# Design review of a minibinder against Marseillevirus ribonuclease H

The target was ribonuclease H from Marseillevirus.

Target sequence: MYQIYTDGSCLKNPGKGGYGVVITRNDEVLSTLSGHMAETTNNQAEAAACIVALSWLSEPTEVEICSDSKYVVDGITKWIGGWKKNGWRTANKKPVLNKEFWLELDRLNSKHKVTWTWVARSSHEFNVMADKLANDAAKEK

Starting binder sequence: MIIKVKDKELIEALERLKSKELSEPIVLLYLQVMVQRAAEEVGISKEIVKKFLKENGKAILEGAKKGKLKFIFTNDKGKLKAKLIPEEN

All structures and effects described here came from computational prediction, and none was measured.

## The central helix and its flanks

The first variant combined L29→F and Y30→H in the binder's second helix, and predicted binding was essentially unchanged. F29 kept the leucine's contacts with target Y19, A48 and V52 and also reached M37, I51 and F101. H30 lost the tyrosine's hydrogen bond to target R107 but bonded to S55 and E104. The starting design remained the current lead.

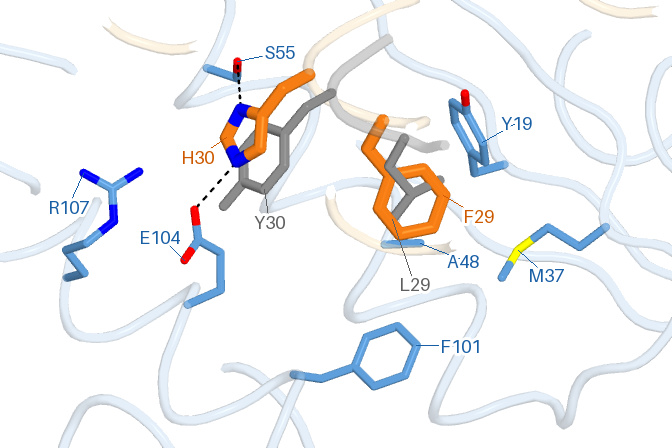
L29→F and Y30→H near target Y19, F101 and E104, with old side chains in gray, new ones in orange and target residues in blue. Here and below, any dashes link polar atoms that lie close in one sampled model; a bond that most other predictions lack is treated as absent in the text.

With R16→E in the first helix and Q32→F in the second, computed binding went down sharply. Reversing the charge at binder position 16 replaced a salt bridge to target E104 with a probable repulsion, while F32 could not make the glutamine's hydrogen bond to target Y19. Either loss may have mattered.

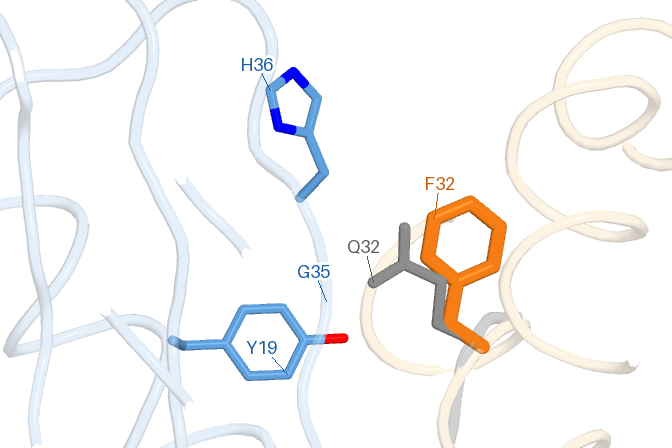
Q32→F beside target Y19, G35 and H36.

Pairing E9→I in the first helix with E21→D in the following loop left predicted binding about level. I9 gave up salt bridges to target R107 and K111 and only grazed S55, and D21 lost a marginal contact with target E100. Those salt bridges appeared dispensable.

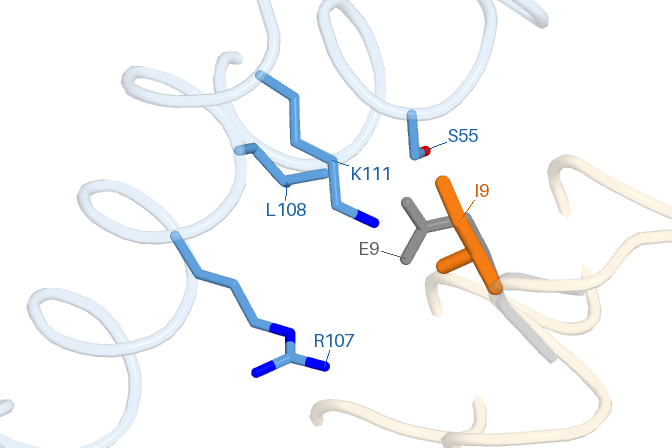
E9→I with target S55, R107, L108 and K111.

The loop mutation S23→H, together with V33→F in the second helix, greatly reduced predicted binding. H23 rested against target E100 without the serine's hydrogen bonds. F33 added target L33 and S55 to the valine's contacts with V52 and W56, but binder Y30 lost its packing against target I51, so the larger ring may have disturbed the seating of the helix.

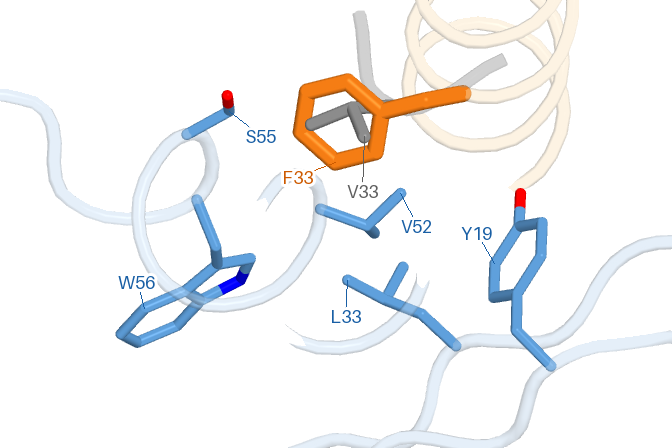
V33→F among target L33, V52, S55 and W56.

Computed binding fell steeply for L22→R in the loop plus Q36→G in the second helix. The leucine had lain against target E100 and E104, whereas the arginine merely brushed E100. Glycine removed the packing against target L33 and may also have loosened the helix, since binder E40 lost its hydrogen bond to target S31.

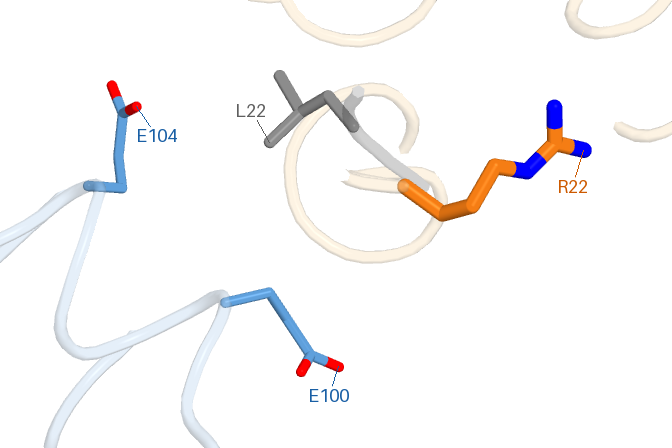
L22→R next to target E100 and E104.

## Charged edges and nearby packing

Two first-helix mutations, E9→M and R16→L, reduced predicted binding. M9 lay against target S55 and L16 against target R107, replacing salt bridges to R107, K111 and E104. Because the bridges from binder E9 had already been removed without apparent cost, the loss of R16 was the likelier cause.

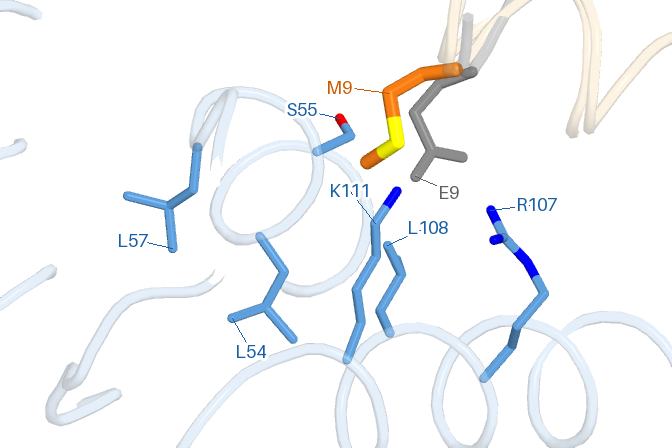
E9→M with target S55, R107 and K111.

Predicted binding held steady with E21→R in the loop and K46→L in the third helix. R21 found no lasting partner. L46 lost the lysine's hydrogen bond to the backbone of target T32 and only skimmed S34, suggesting that this bond contributed little.

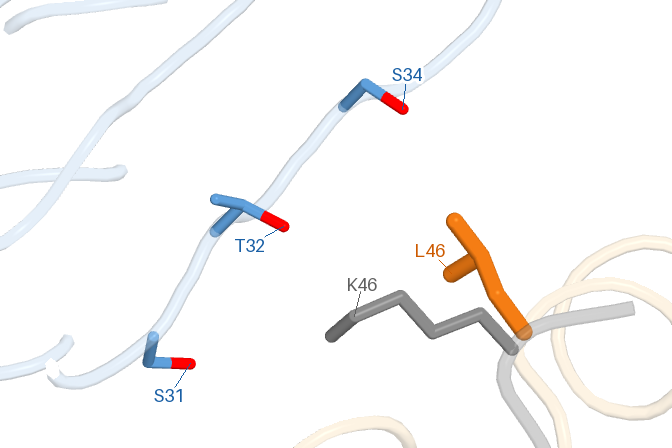
K46→L beside target S31, T32 and S34.

When R16→V was combined with V33→A, computed binding went down. V16 made no stable contact, so the salt bridge to target E104 was again missing. The smaller A33 touched target V52 and S55 but no longer reached W56. Both charge pairing and hydrophobic burial could have suffered.

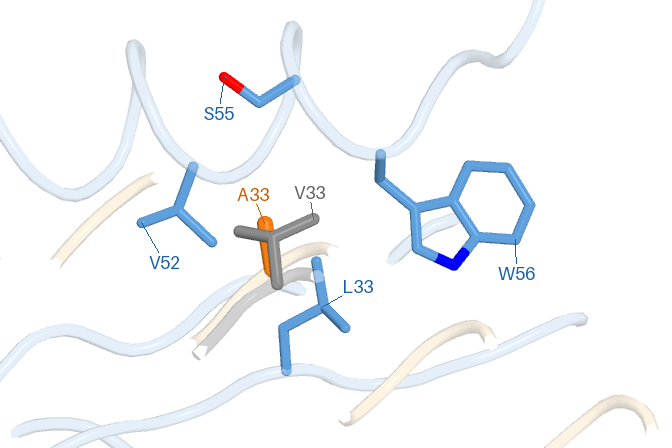
V33→A facing target V52, S55 and W56.

A variant carrying L22→N in the loop and K50→L in the third helix showed no real change in predicted binding. N22 left the target surface, binder S23 lost its hydrogen bonds to target E100, and L50 gave up the salt bridge to target E140. These contacts were either minor or offset by new packing, such as binder L17 against target E104.

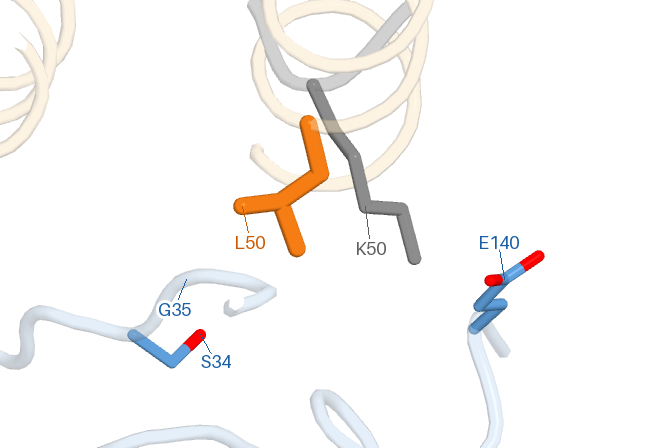
K50→L near target S34, G35 and E140.

Y30→K in the second helix and K50→R in the third improved predicted binding. K30 exchanged the tyrosine's aromatic packing for a salt bridge to target E104 and a hydrogen bond to S55, despite lying near the positive R107. R50 kept the bridge to target E140, packed against it and S34, and hydrogen-bonded to S34. Either mutation could have supplied the gain, and both were carried forward in the current lead.

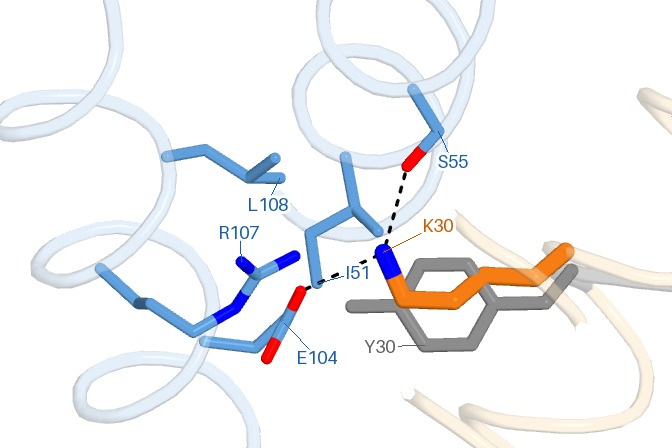
Y30→K with target I51, S55, E104 and R107.

## The hydrophobic patch and the target's C-terminus

Against this lead, L29→Q with K54→Q in the third helix reduced predicted binding by a wide margin. Q29 hydrogen-bonded to target Y19 and the H36 backbone but left A48 and V52, plausibly a poor trade on a nonpolar surface. Q54 retained only faint contact with target H36, E140 and K141, where the lysine had provided packing and backbone hydrogen bonds.

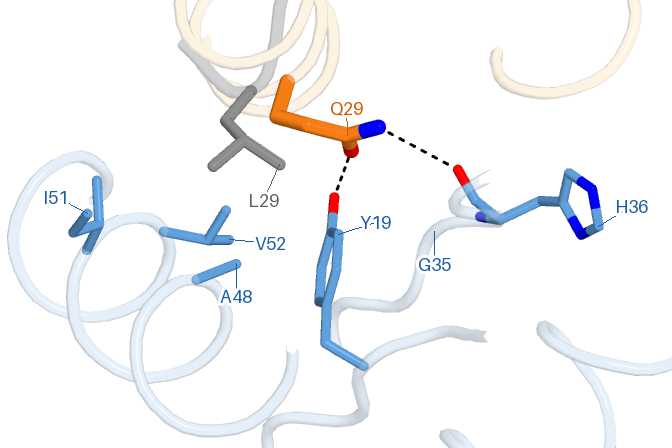
L29→Q among target Y19, H36, A48 and V52.

Computed binding also dropped heavily with V33→D and Q36→S. D33 kept contact with target V52 but lost S55 and W56, and placing a carboxylate on this patch probably carried a desolvation cost. In the current lead, binder Q36 lay on target L33 and hydrogen-bonded to Y19 and the S34 backbone. The shorter serine held none of these contacts.

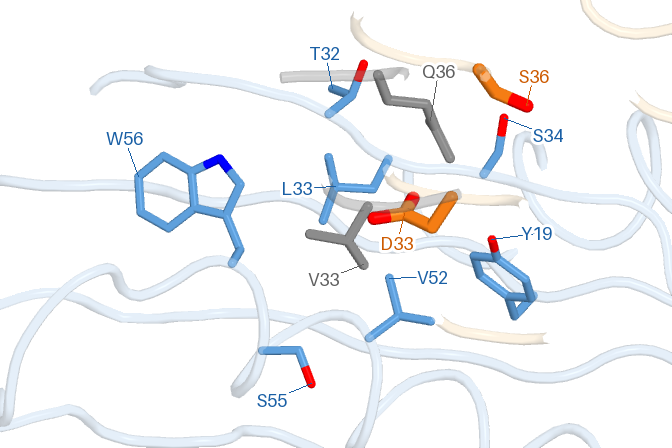
V33→D and Q36→S with target Y19, L33, S34, V52 and W56.

For L22→R with K54→E, predicted binding was much reduced. This time R22 formed a salt bridge to target E104, although close to the like-charged R107. E54 lost the lysine's contacts with target H36, E140 and K141 and put a negative charge beside E140. Repulsion at either site may have outweighed the new bridge.

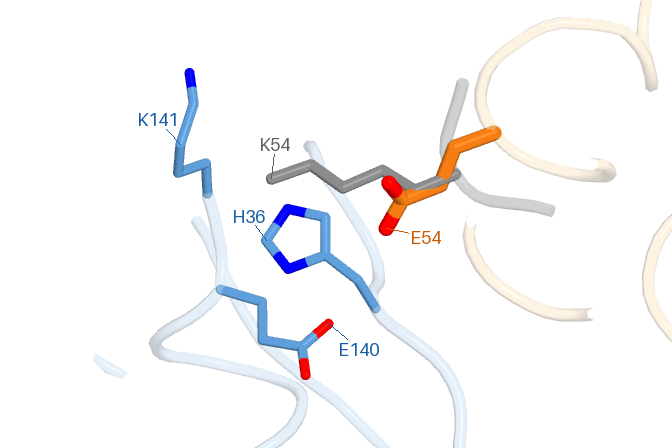
K54→E beside target H36, E140 and K141.

## The target's strand and the rim around W56

Computed binding went up with E9→V and K46→L. V9 lost the bridges to target R107 and K111 but also removed a negative charge near E104, the partner of binder K30. L46 traded a backbone hydrogen bond for packing along target T32, L33 and S34. The same leucine had hardly engaged that strand earlier, so its fit may have depended on binder R50, one helical turn away. Neither mutation was tested alone, and both joined the current lead.

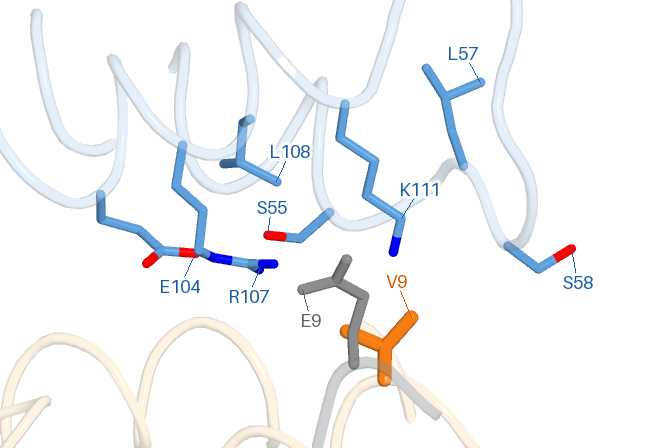
E9→V with target S55, S58, E104, R107 and K111.

Adding R16→L and the second-helix mutation M34→R to that lead strongly reduced predicted binding. Unlike the methionine, which had no stable contact, R34 hydrogen-bonded to target S58 and the backbone of S55 and W56. However, L16 lost the bridge to target E104, and binder Q36 switched its hydrogen bonds from target Y19 and S34 to T32. The new bonds apparently did not compensate.

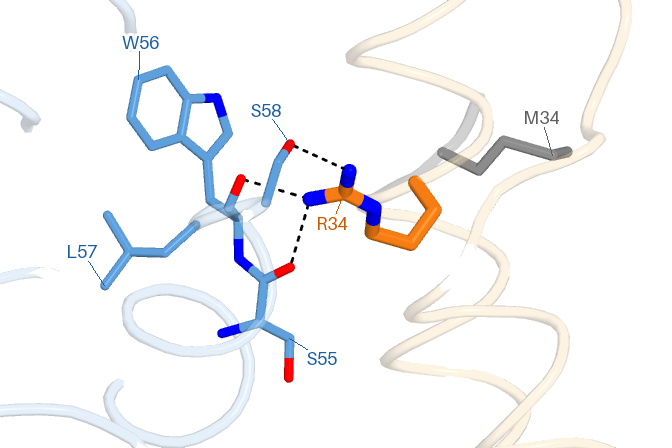
M34→R near target S55, W56, L57 and S58.

Combining V33→A with M34→R lowered computed binding. A33 kept the valine's partners, presumably burying less surface, and R34 bonded along target S55 to S58. As in the previous variant, binder Q36 changed partners and binder L46 lost target T32, so the contacts at the rim may have come at the expense of those on the strand.

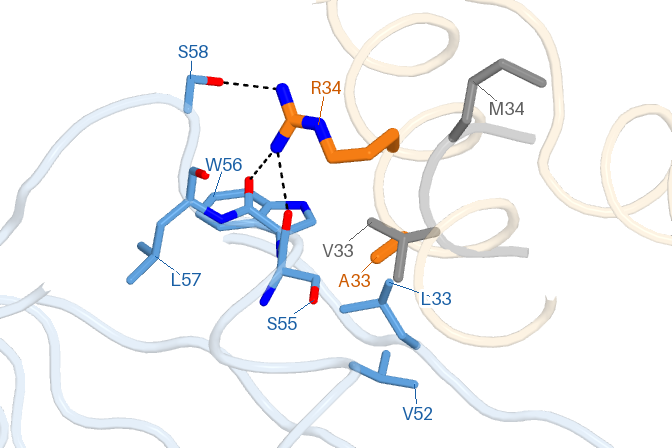
V33→A and M34→R with target V52, S55, W56 and S58.

Predicted binding was reduced by S19→A in the first helix together with Q36→I. Binder position 19 had no stable target contact in either form. I36 still lay on target L33 but could not hydrogen-bond to Y19 or the S34 backbone, which pointed to the missing amide as the likelier cause.

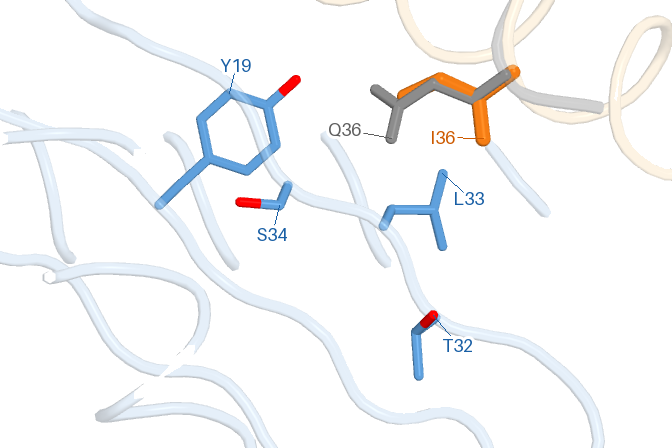
Q36→I beside target Y19, T32, L33 and S34.

## The pocket beside target Y19

With L29→F and L46→G, computed binding went far down. F29 touched the same target residues as the leucine, Y19, A48 and V52, while G46 lost all packing on target T32 to S34. Phenylalanine had been tolerated earlier in a different background, so lost packing or helix stability from the glycine was the more plausible explanation.

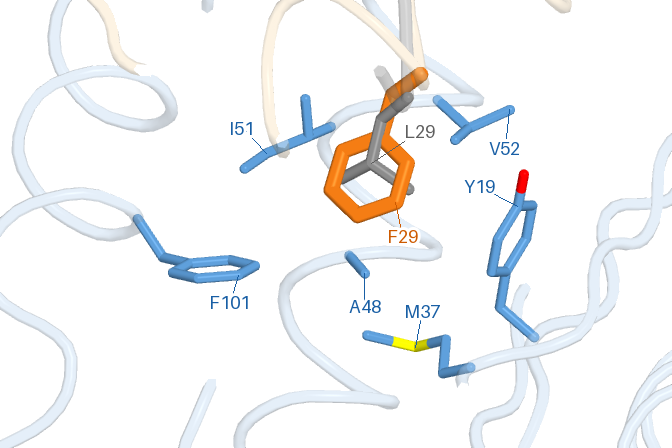
L29→F among target Y19, M37, A48, V52 and F101.

L22→I with L29→R produced a large reduction in predicted binding. I22 kept only a slight contact with target E104. R29 lay against target Y19 and V52 but lost A48, and it brought a charge with no salt-bridge partner into a largely nonpolar pocket, probably the greater cost. Binder Q36 also lost its bonds to target Y19 and S34.

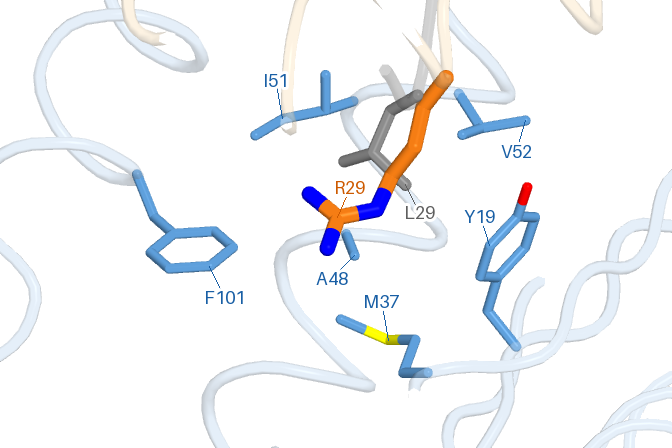
L29→R with target Y19, A48, I51 and V52.

## The whole interface

The best design carried E9→V, Y30→K, K46→L and K50→R, and its predicted binding was greatly improved over the start, with a confidently modelled interface.

Final binder sequence: MIIKVKDKVLIEALERLKSKELSEPIVLLKLQVMVQRAAEEVGISLEIVRKFLKENGKAILEGAKKGKLKFIFTNDKGKLKAKLIPEEN

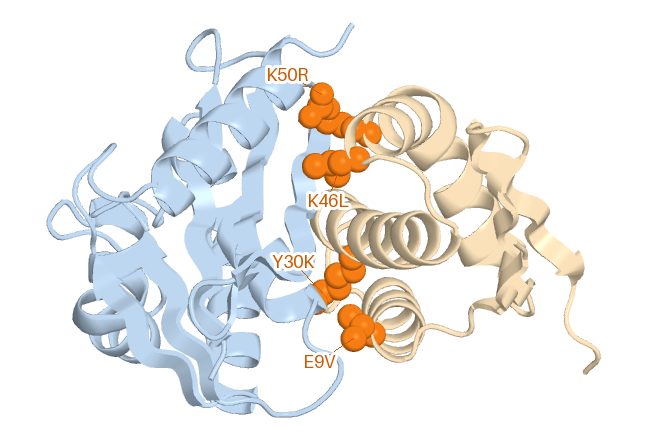
The final complex, with the target in pale blue, the binder in pale orange and the side chains changed from the start as orange spheres.

Since mutations came in pairs, the preferences of single positions remained inferences. At the centre, the predictions favored medium-sized hydrophobic side chains: binder L29 against target Y19, A48 and V52, and binder V33 against target V52, S55 and W56. Along the target's strand, they favored a glutamine at binder position 36, able to pack and hydrogen-bond at once, and a leucine at 46 in the presence of R50. On either side they favored long, positive side chains, with binder R16 and K30 pairing with target E104, and binder R50 and K54 engaging the target around E140 and K141.

The predictions disfavored variants with a polar or charged residue at binder position 29, a smaller, bulkier or acidic one at 33, glycine at 36 or 46, or arginine at 22 or 34. Every variant that replaced binder R16, Q36 or K54 also had reduced predicted binding, whereas positions 9 and 21 appeared to leave the most room for change.